# Designing a Nanobody Against a HEAT Repeat Surface

The surface covered here belongs to a HEAT repeat domain-containing protein, and the sequence shown may be only one domain of it. The binder, a nanobody of 122 residues, lies across the exposed faces of several helices and the loops beside them. It is a mixed surface, with greasy patches broken up by polar and charged side chains. Every structure and every binding outcome described below was computed, and nothing was measured in a laboratory.

Target sequence: MLSYFTDELPPAIQSVIQSPAGTTFEQIANQAVSALTMLDSPDVQSTAGQSVLVFLQGRGDSRQQEFVDRALQVMDKFPNYPRPRAAVALQALKTLAQKAS

Starting nanobody sequence: QVQLQESGGGSVQAGGSLKLSCAASGRTLSRYAIGWFRQAPGQDREFVATIDKSGSTKYADSVKGRFTISRDNAKNTGYLQMNSLKPEDTAVYYCAAGIIDYSGTRFVALYWGQGTQVTVSS

Here is the predicted structure of the unmutated complex.
């Protein structure tokens, strides 16, 4: 039985991962936190959070990129566990959103 | 943003071969899983194959042994080699860049290509 499917991300998350090049790293992270906190399902939160973190890869300065990469690595330690994955993604994005100087 | 462009589609007789390409611009594909999907008229879009970031592959039962998905991160391109083509393989083929979900069983497409037509005549 084939089990791979395409799923539609929540509209707010779709908007975040299509942010234009001029949108700052912190703006993207902040928008993602707002969108993620409105979701009811750890399943959806985990997938949405992962999608935003992957989108943030290659943006920002080298410390921000290293932080994003580490957050994704931590999520990978919880295969099949959406609640801890969602928690890691949300906390990482909150930290990234608060990097105003 | 990732922009994806498929190429390599066309018409071929049953038993023939085609190789599809999925070239990406804007961002590197190396951070994404690559998926191939197809859609015949009046049908839902159907999973064909995926290759994850590490190179691990999965195939629909209908194409196993005939199709091979691959990626070349240096060229920022994914490929679908299609051999032993049958008329039922006729469809528009789409590539997608995405993630494999936490369960490892769902491909979540983040960006889609525009599609390339494959027609297999008997």

Residues are numbered sequentially along each chain as shown, not by an antibody numbering scheme. Three parts of the target matter most. The first is the loop near its start, where L2, Y4, F5, T6, D7 and L9 offer greasy and aromatic surface beside one acidic group. The second is a helix running from D43 through T47, Q50 and S51 to V54, followed by a loop containing Q57 and R59. The third is the corner formed by N80, P82 and R85.

In the starting design, the long CDR3 loop of the nanobody did most of the work. I99, I100, Y102, R106, V108 and L110 all reached the target from it. CDR1 met the region from V54 to R59 through R27, R31 and Y32, while K58 of CDR2 lay near the target's first loop. Each variant below was built on the working design, meaning the best one found up to that point, and was compared with it.

Variant 1. The edit was I100T, in CDR3. I100 of the binder rested its greasy side chain against the ring of the target's Y4. The variant is predicted to bind more weakly, so the working design stayed as it was. The model did not settle on a clear placement for the edited design. A likely reason is that threonine, being smaller and more polar, offers less greasy surface to Y4.

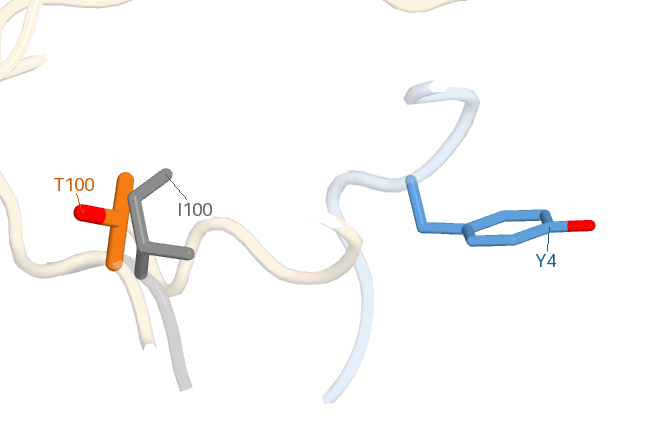
Close-up of I100T beside target residue Y4, with the old side chain in gray, the new one in orange and the target in blue. These views use one predicted model apiece and draw its polar contacts as dashes; some don't hold up in repeat predictions, and the text doesn't count them.

Variant 2. Next came Y111S, near the end of CDR3, where the side chain of Y111 hydrogen-bonded to the backbone of the target's I17. Predicted binding was about the same, and the edit was not kept. S111 made no lasting contact with the target. Its shorter side chain probably cannot reach as far, and the lost hydrogen bond seems to have counted for little in the prediction.

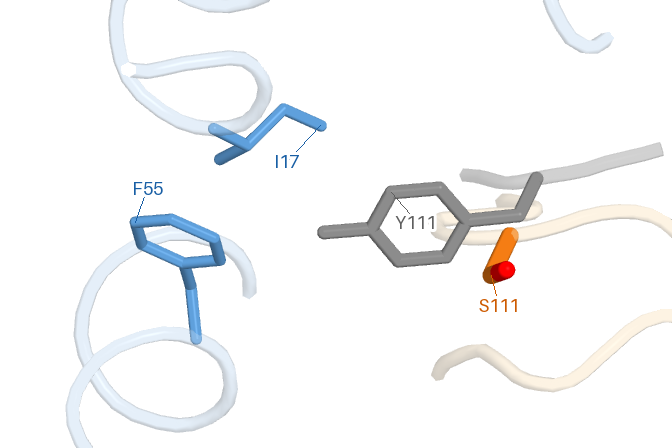
Close-up of Y111S, with target residues I17 and F55 drawn.

Variant 3. Y102R changed a central CDR3 residue. Y102 hydrogen-bonded to the target's D43 and lay against D43, N80, P82 and R85, while its backbone paired with that of N80. The edit is predicted to diminish binding by a large margin, and the working design was retained. No clear placement emerged for the variant. Arginine could in principle pair with D43, but it gives up the aromatic ring and brings a second positive charge close to R85, which may explain the loss.

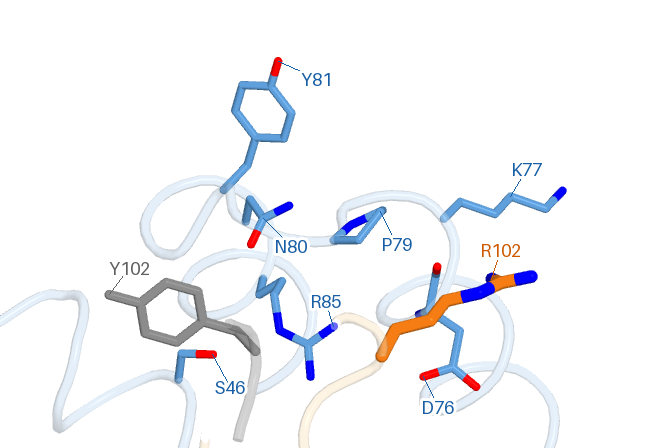
Close-up of Y102R, with the variant laid onto the earlier design's pose and target residues S46, D76, K77, P79, N80, Y81 and R85 drawn.

Variant 4. In CDR2, K58L replaced a charged side chain with a greasy one. K58 had been lying against the target's Y4. The variant is predicted to bind about as tightly as the working design, which was left unchanged. L58 touched both L2 and Y4, as might be expected of a greasy residue near greasy neighbors, but the added contact brought no clear predicted benefit.

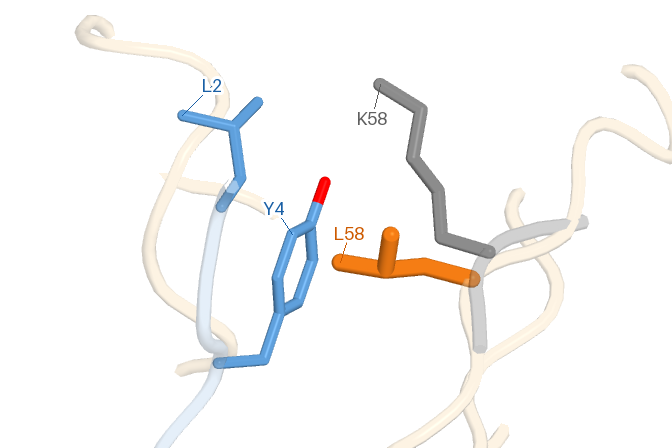
Close-up of K58L, with target residues L2 and Y4 drawn.

Variant 5. The edit I99L was a subtle one, exchanging two greasy side chains of the same size at the start of CDR3. I99 sat against the target's Q50. Binding is predicted to be weaker, and isoleucine was kept. The model again gave no clear placement. Since size and greasiness hardly differ, the branching of the side chain may matter here, though the contacts do not settle the question.

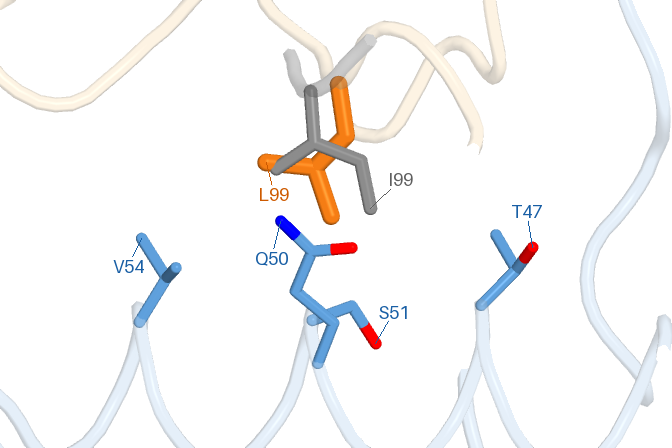
Close-up of I99L, with target residues T47, Q50, S51 and V54 drawn.

Variant 6. L110H put a polar, ring-shaped side chain in place of a greasy one late in CDR3. L110 lay against L9, I17 and S51 of the target. This edit is predicted to boost binding greatly, and it was carried forward into a new working design. H110 still touched I17 and S51, gave up L9, and formed a hydrogen bond to S51; its backbone also hydrogen-bonded to Q14. Elsewhere, Y102 gained contact with P79 but lost its backbone pairing with N80. The likely advantage is that histidine can hydrogen-bond to the polar S51, which leucine's side chain cannot do.

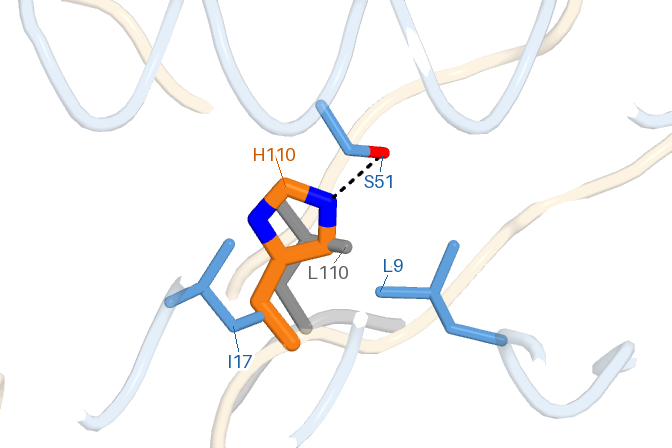
Close-up of L110H, with target residues L9, I17 and S51 drawn.

Variant 7. R106H addressed the charged contact in CDR3. In the new working design, R106 formed a salt bridge with the target's D7 and lay against F5. Predicted binding hardly moved, and R106 stayed. H106 lost both contacts and touched S3 instead, while the backbone of neighboring T105 paired with that of S3. T50, K58 and I100 all drew away from Y4, with K58 moving to L2. The new contacts near S3 may have offset the lost charge pairing.

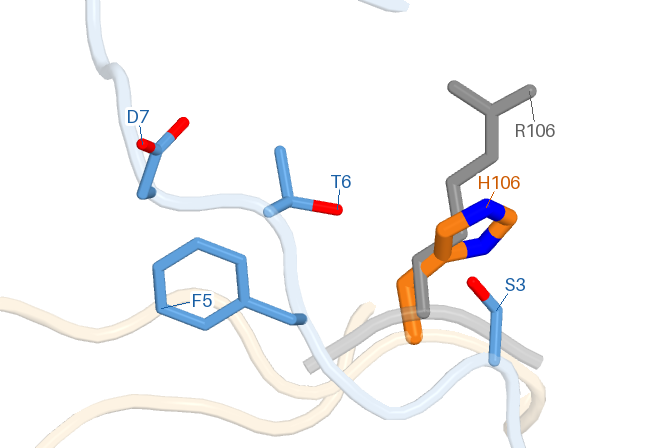
Close-up of R106H, with target residues S3, F5, T6 and D7 drawn.

Variant 8. R27N shortened a CDR1 side chain and removed its charge. R27 hydrogen-bonded to the backbone of the target's Q57, but it also sat close to R59, another positive charge. The outcome was predicted to be about even, so the edit was set aside. N27 held no lasting contact. Q1 of the binder now hydrogen-bonded to the backbone of Q18 and touched it, and the backbone of I100 hydrogen-bonded to Q50. Relief from the two like charges may have balanced the lost hydrogen bond.

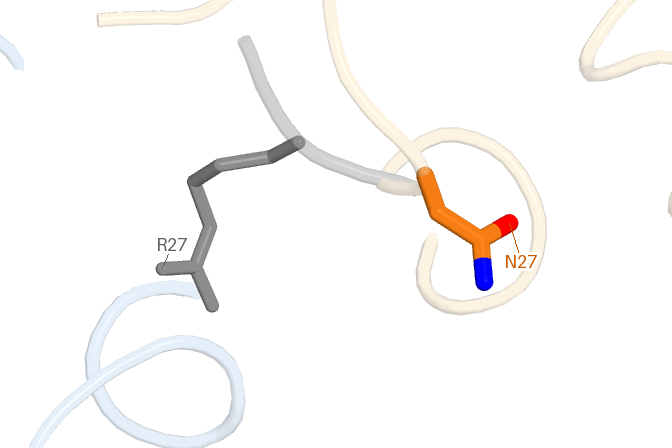
Close-up of R27N, with the old binder laid onto the new pose and no target residue close enough to be drawn.

Variant 9. K58N returned to the CDR2 position beside Y4, where the lysine still lay against that ring. The change is predicted to leave binding about where it was, and K58 remained. N58 kept the contact with Y4 and added a hydrogen bond to it, while Y102 lost its contact with P79. Asparagine's polar group can bond to Y4, yet this appears to have added little overall.

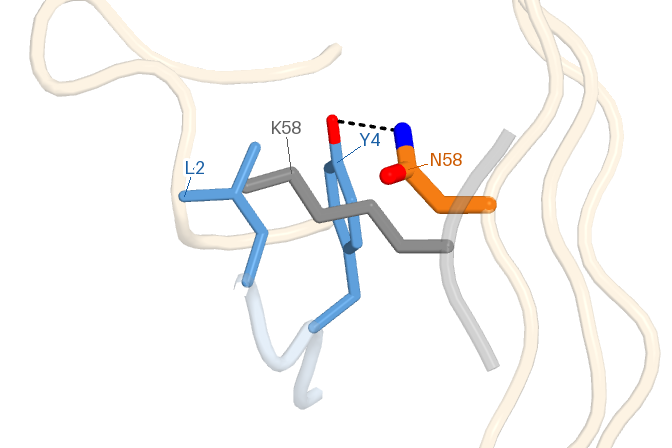
Close-up of K58N in the working design of that stage, with target residues L2 and Y4 drawn.

Variant 10. Y102W exchanged one aromatic residue for a larger one. Y102 hydrogen-bonded to D43 and lay against D43, P79, N80, P82 and R85. The variant is predicted to bind more tightly, and it became the working design. W102 hydrogen-bonded to the backbone of D43, touched D43, S46, N80, P82 and R85, and regained the backbone pairing with N80. R27 now also touched R59, and the backbone of I100 hydrogen-bonded to Q50. Tryptophan's broader ring system probably covers more of this corner.

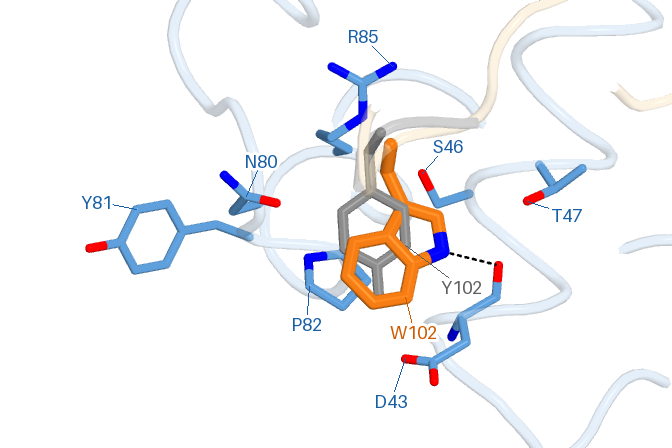
Close-up of Y102W, with target residues D43, S46, T47, N80, Y81, P82 and R85 drawn.

Variant 11. With R31Y, a CDR1 arginine resting against the target's Q57 gave way to tyrosine. Tighter binding is predicted, and Y31 entered the working design. The new side chain touched the same residue, Q57, so the contacts alone do not explain the gain. Replacing a charged chain with an aromatic ring is a plausible cause.

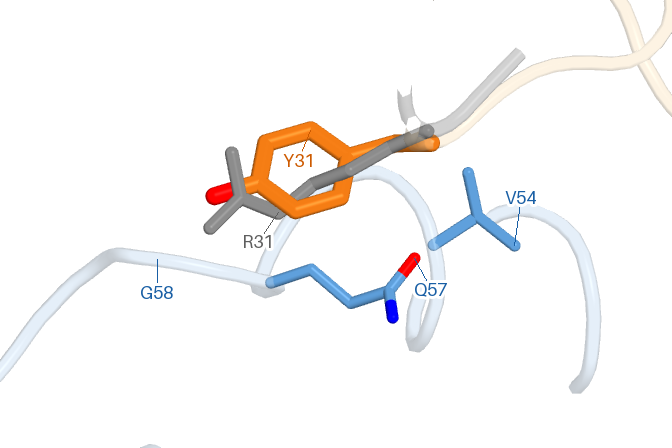
Close-up of R31Y, with target residues V54, Q57 and G58 drawn.

Variant 12. Y32G stripped the side chain from the next CDR1 position, where Y32 lay against the target's V54. This is predicted to diminish binding, and the tyrosine was kept. G32 made no lasting contact. K53 formed a salt bridge with D76, R106 touched D7, and the backbone of F107 paired with that of D7, but these gains evidently did not compensate. Glycine has no side chain with which to cover V54.

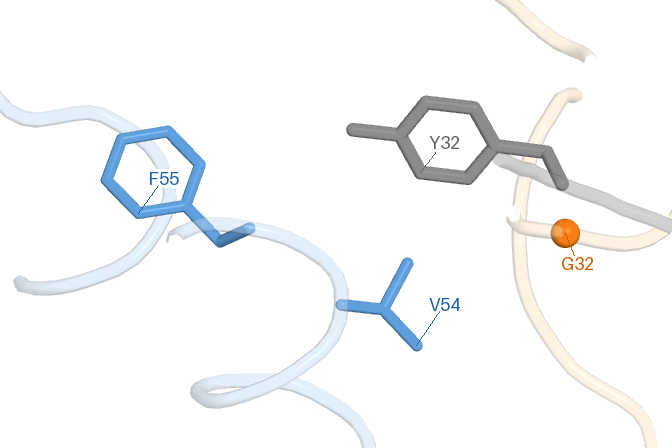
Close-up of Y32G, with target residues V54 and F55 drawn.

Variant 13. I99R placed a long, charged side chain where I99 lay against T47, Q50, S51 and V54. Predicted binding fell sharply, and the edit was rejected. R99 hydrogen-bonded to Q50 and still touched Q50 and V54, but lost T47 and S51. W102 and H110 picked up P79 and V54 respectively, while hydrogen bonds from R27 to the backbone of V54, from W102 to that of D43, and from the backbone of I100 to Q50 all disappeared. A bulky charge probably fits poorly where a compact, greasy side chain had sat.

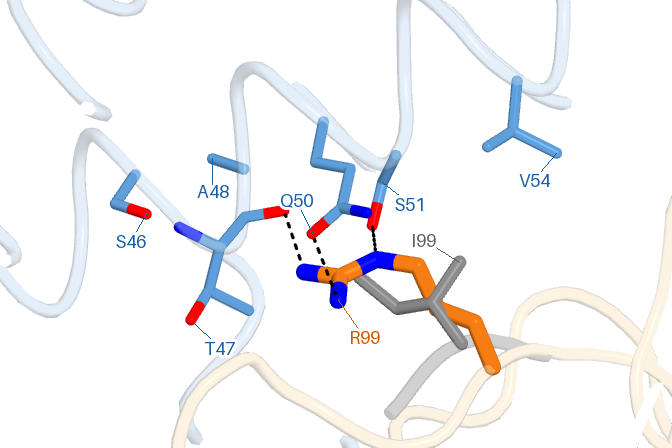
Close-up of I99R, with target residues S46, T47, A48, Q50, S51 and V54 drawn.

Variant 14. R106M swapped the arginine that paired with D7 and touched F5 for an uncharged, greasy residue. The prediction showed no clear change, and R106 was retained. M106 kept F5 but lost the salt bridge. Its greasy side chain suits F5, which may be enough to make up for the missing charge pairing.

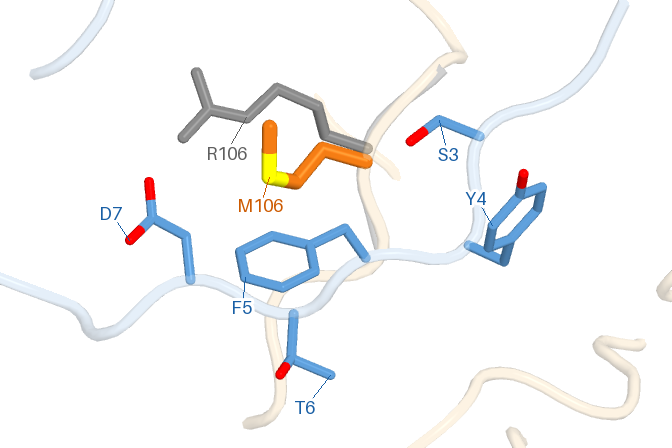
Close-up of R106M, with target residues S3, Y4, F5, T6 and D7 drawn.

Variant 15. Y31K put a positive charge back at the CDR1 position where Y31 rested against Q57. The variant is predicted to bind more weakly, so Y31 stayed. K31 still touched Q57, but R27 lost its hydrogen bond to the backbone of V54. As with the earlier arginine, a charged, flexible chain seems to serve this spot less well than an aromatic ring.

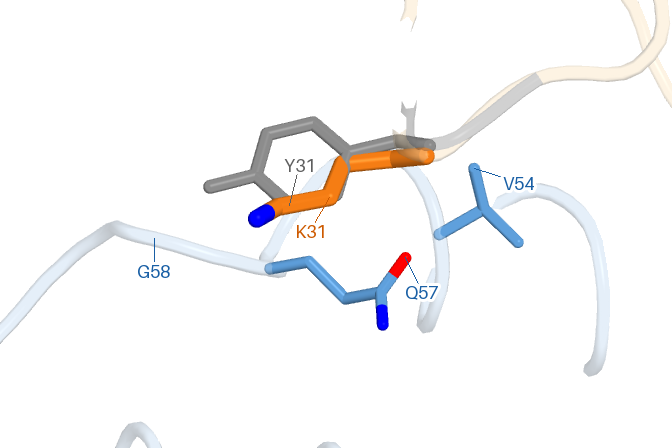
Close-up of Y31K, with target residues V54, Q57 and G58 drawn.

Variant 16. K58N was tried again, now in the later working design, where K58 still lay against Y4. Once more, binding is predicted to be about the same, and the lysine was kept. N58 touched L2 rather than Y4, and the backbone pairing between F107 and the target's F5 was lost. The position appears tolerant of both polar and greasy side chains.

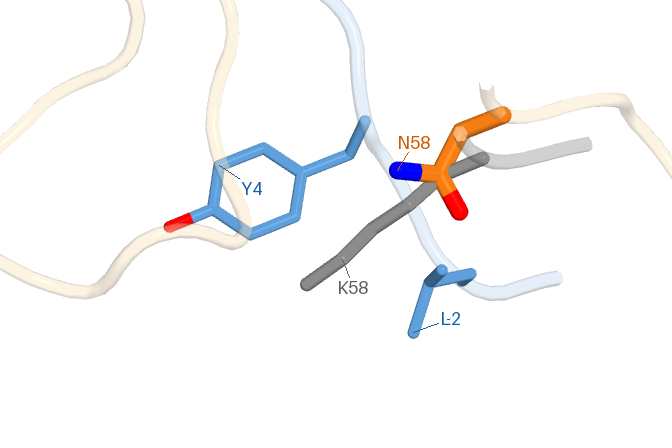
Close-up of K58N in the later working design, with target residues L2 and Y4 drawn.

The best design overall is therefore the one reached at variant 11, which carries R31Y + Y102W + L110H. It is predicted to bind far more tightly than the starting nanobody.

Final nanobody sequence: QVQLQESGGGSVQAGGSLKLSCAASGRTLSYYAIGWFRQAPGQDREFVATIDKSGSTKYADSVKGRFTISRDNAKNTGYLQMNSLKPEDTAVYYCAAGIIDWSGTRFVAHYWGQGTQVTVSS

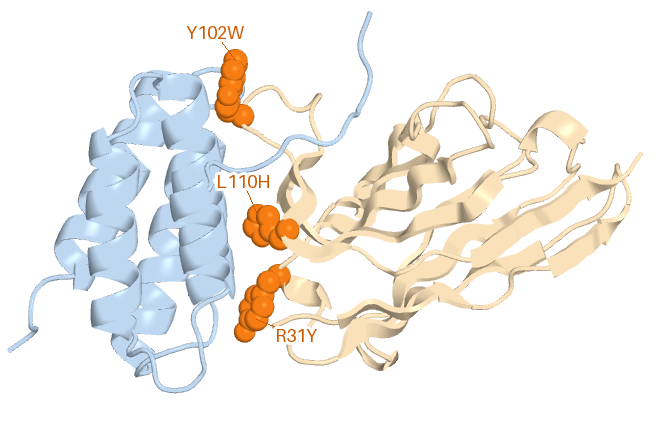
The whole final complex, with the target in pale blue, the binder in pale orange and the side chains that differ from the start shown as orange spheres.

What does this target want from a binder? The predictions favor a CDR3 that brings a broad aromatic residue to position 102, against D43, N80, P82 and R85; tryptophan did better than tyrosine, and arginine did far worse. They favor isoleucine at 99, facing T47, Q50, S51 and V54, since both leucine and arginine were predicted to weaken binding. Isoleucine also did better than threonine at 100, beside Y4. At 110, histidine's hydrogen bond to S51 looks valuable, though only leucine was compared with it.

In CDR1, the predictions favor tyrosine at 31 over arginine or lysine, and a side chain at 32 that covers V54 instead of glycine. Positions 27, 58, 106 and 111 were more forgiving: their edits changed contacts without clearly changing predicted binding, even when the salt bridge to D7 was lost. The things to avoid are positive charge at 31, 99 and 102, and the loss of greasy or aromatic cover over Y4 and V54.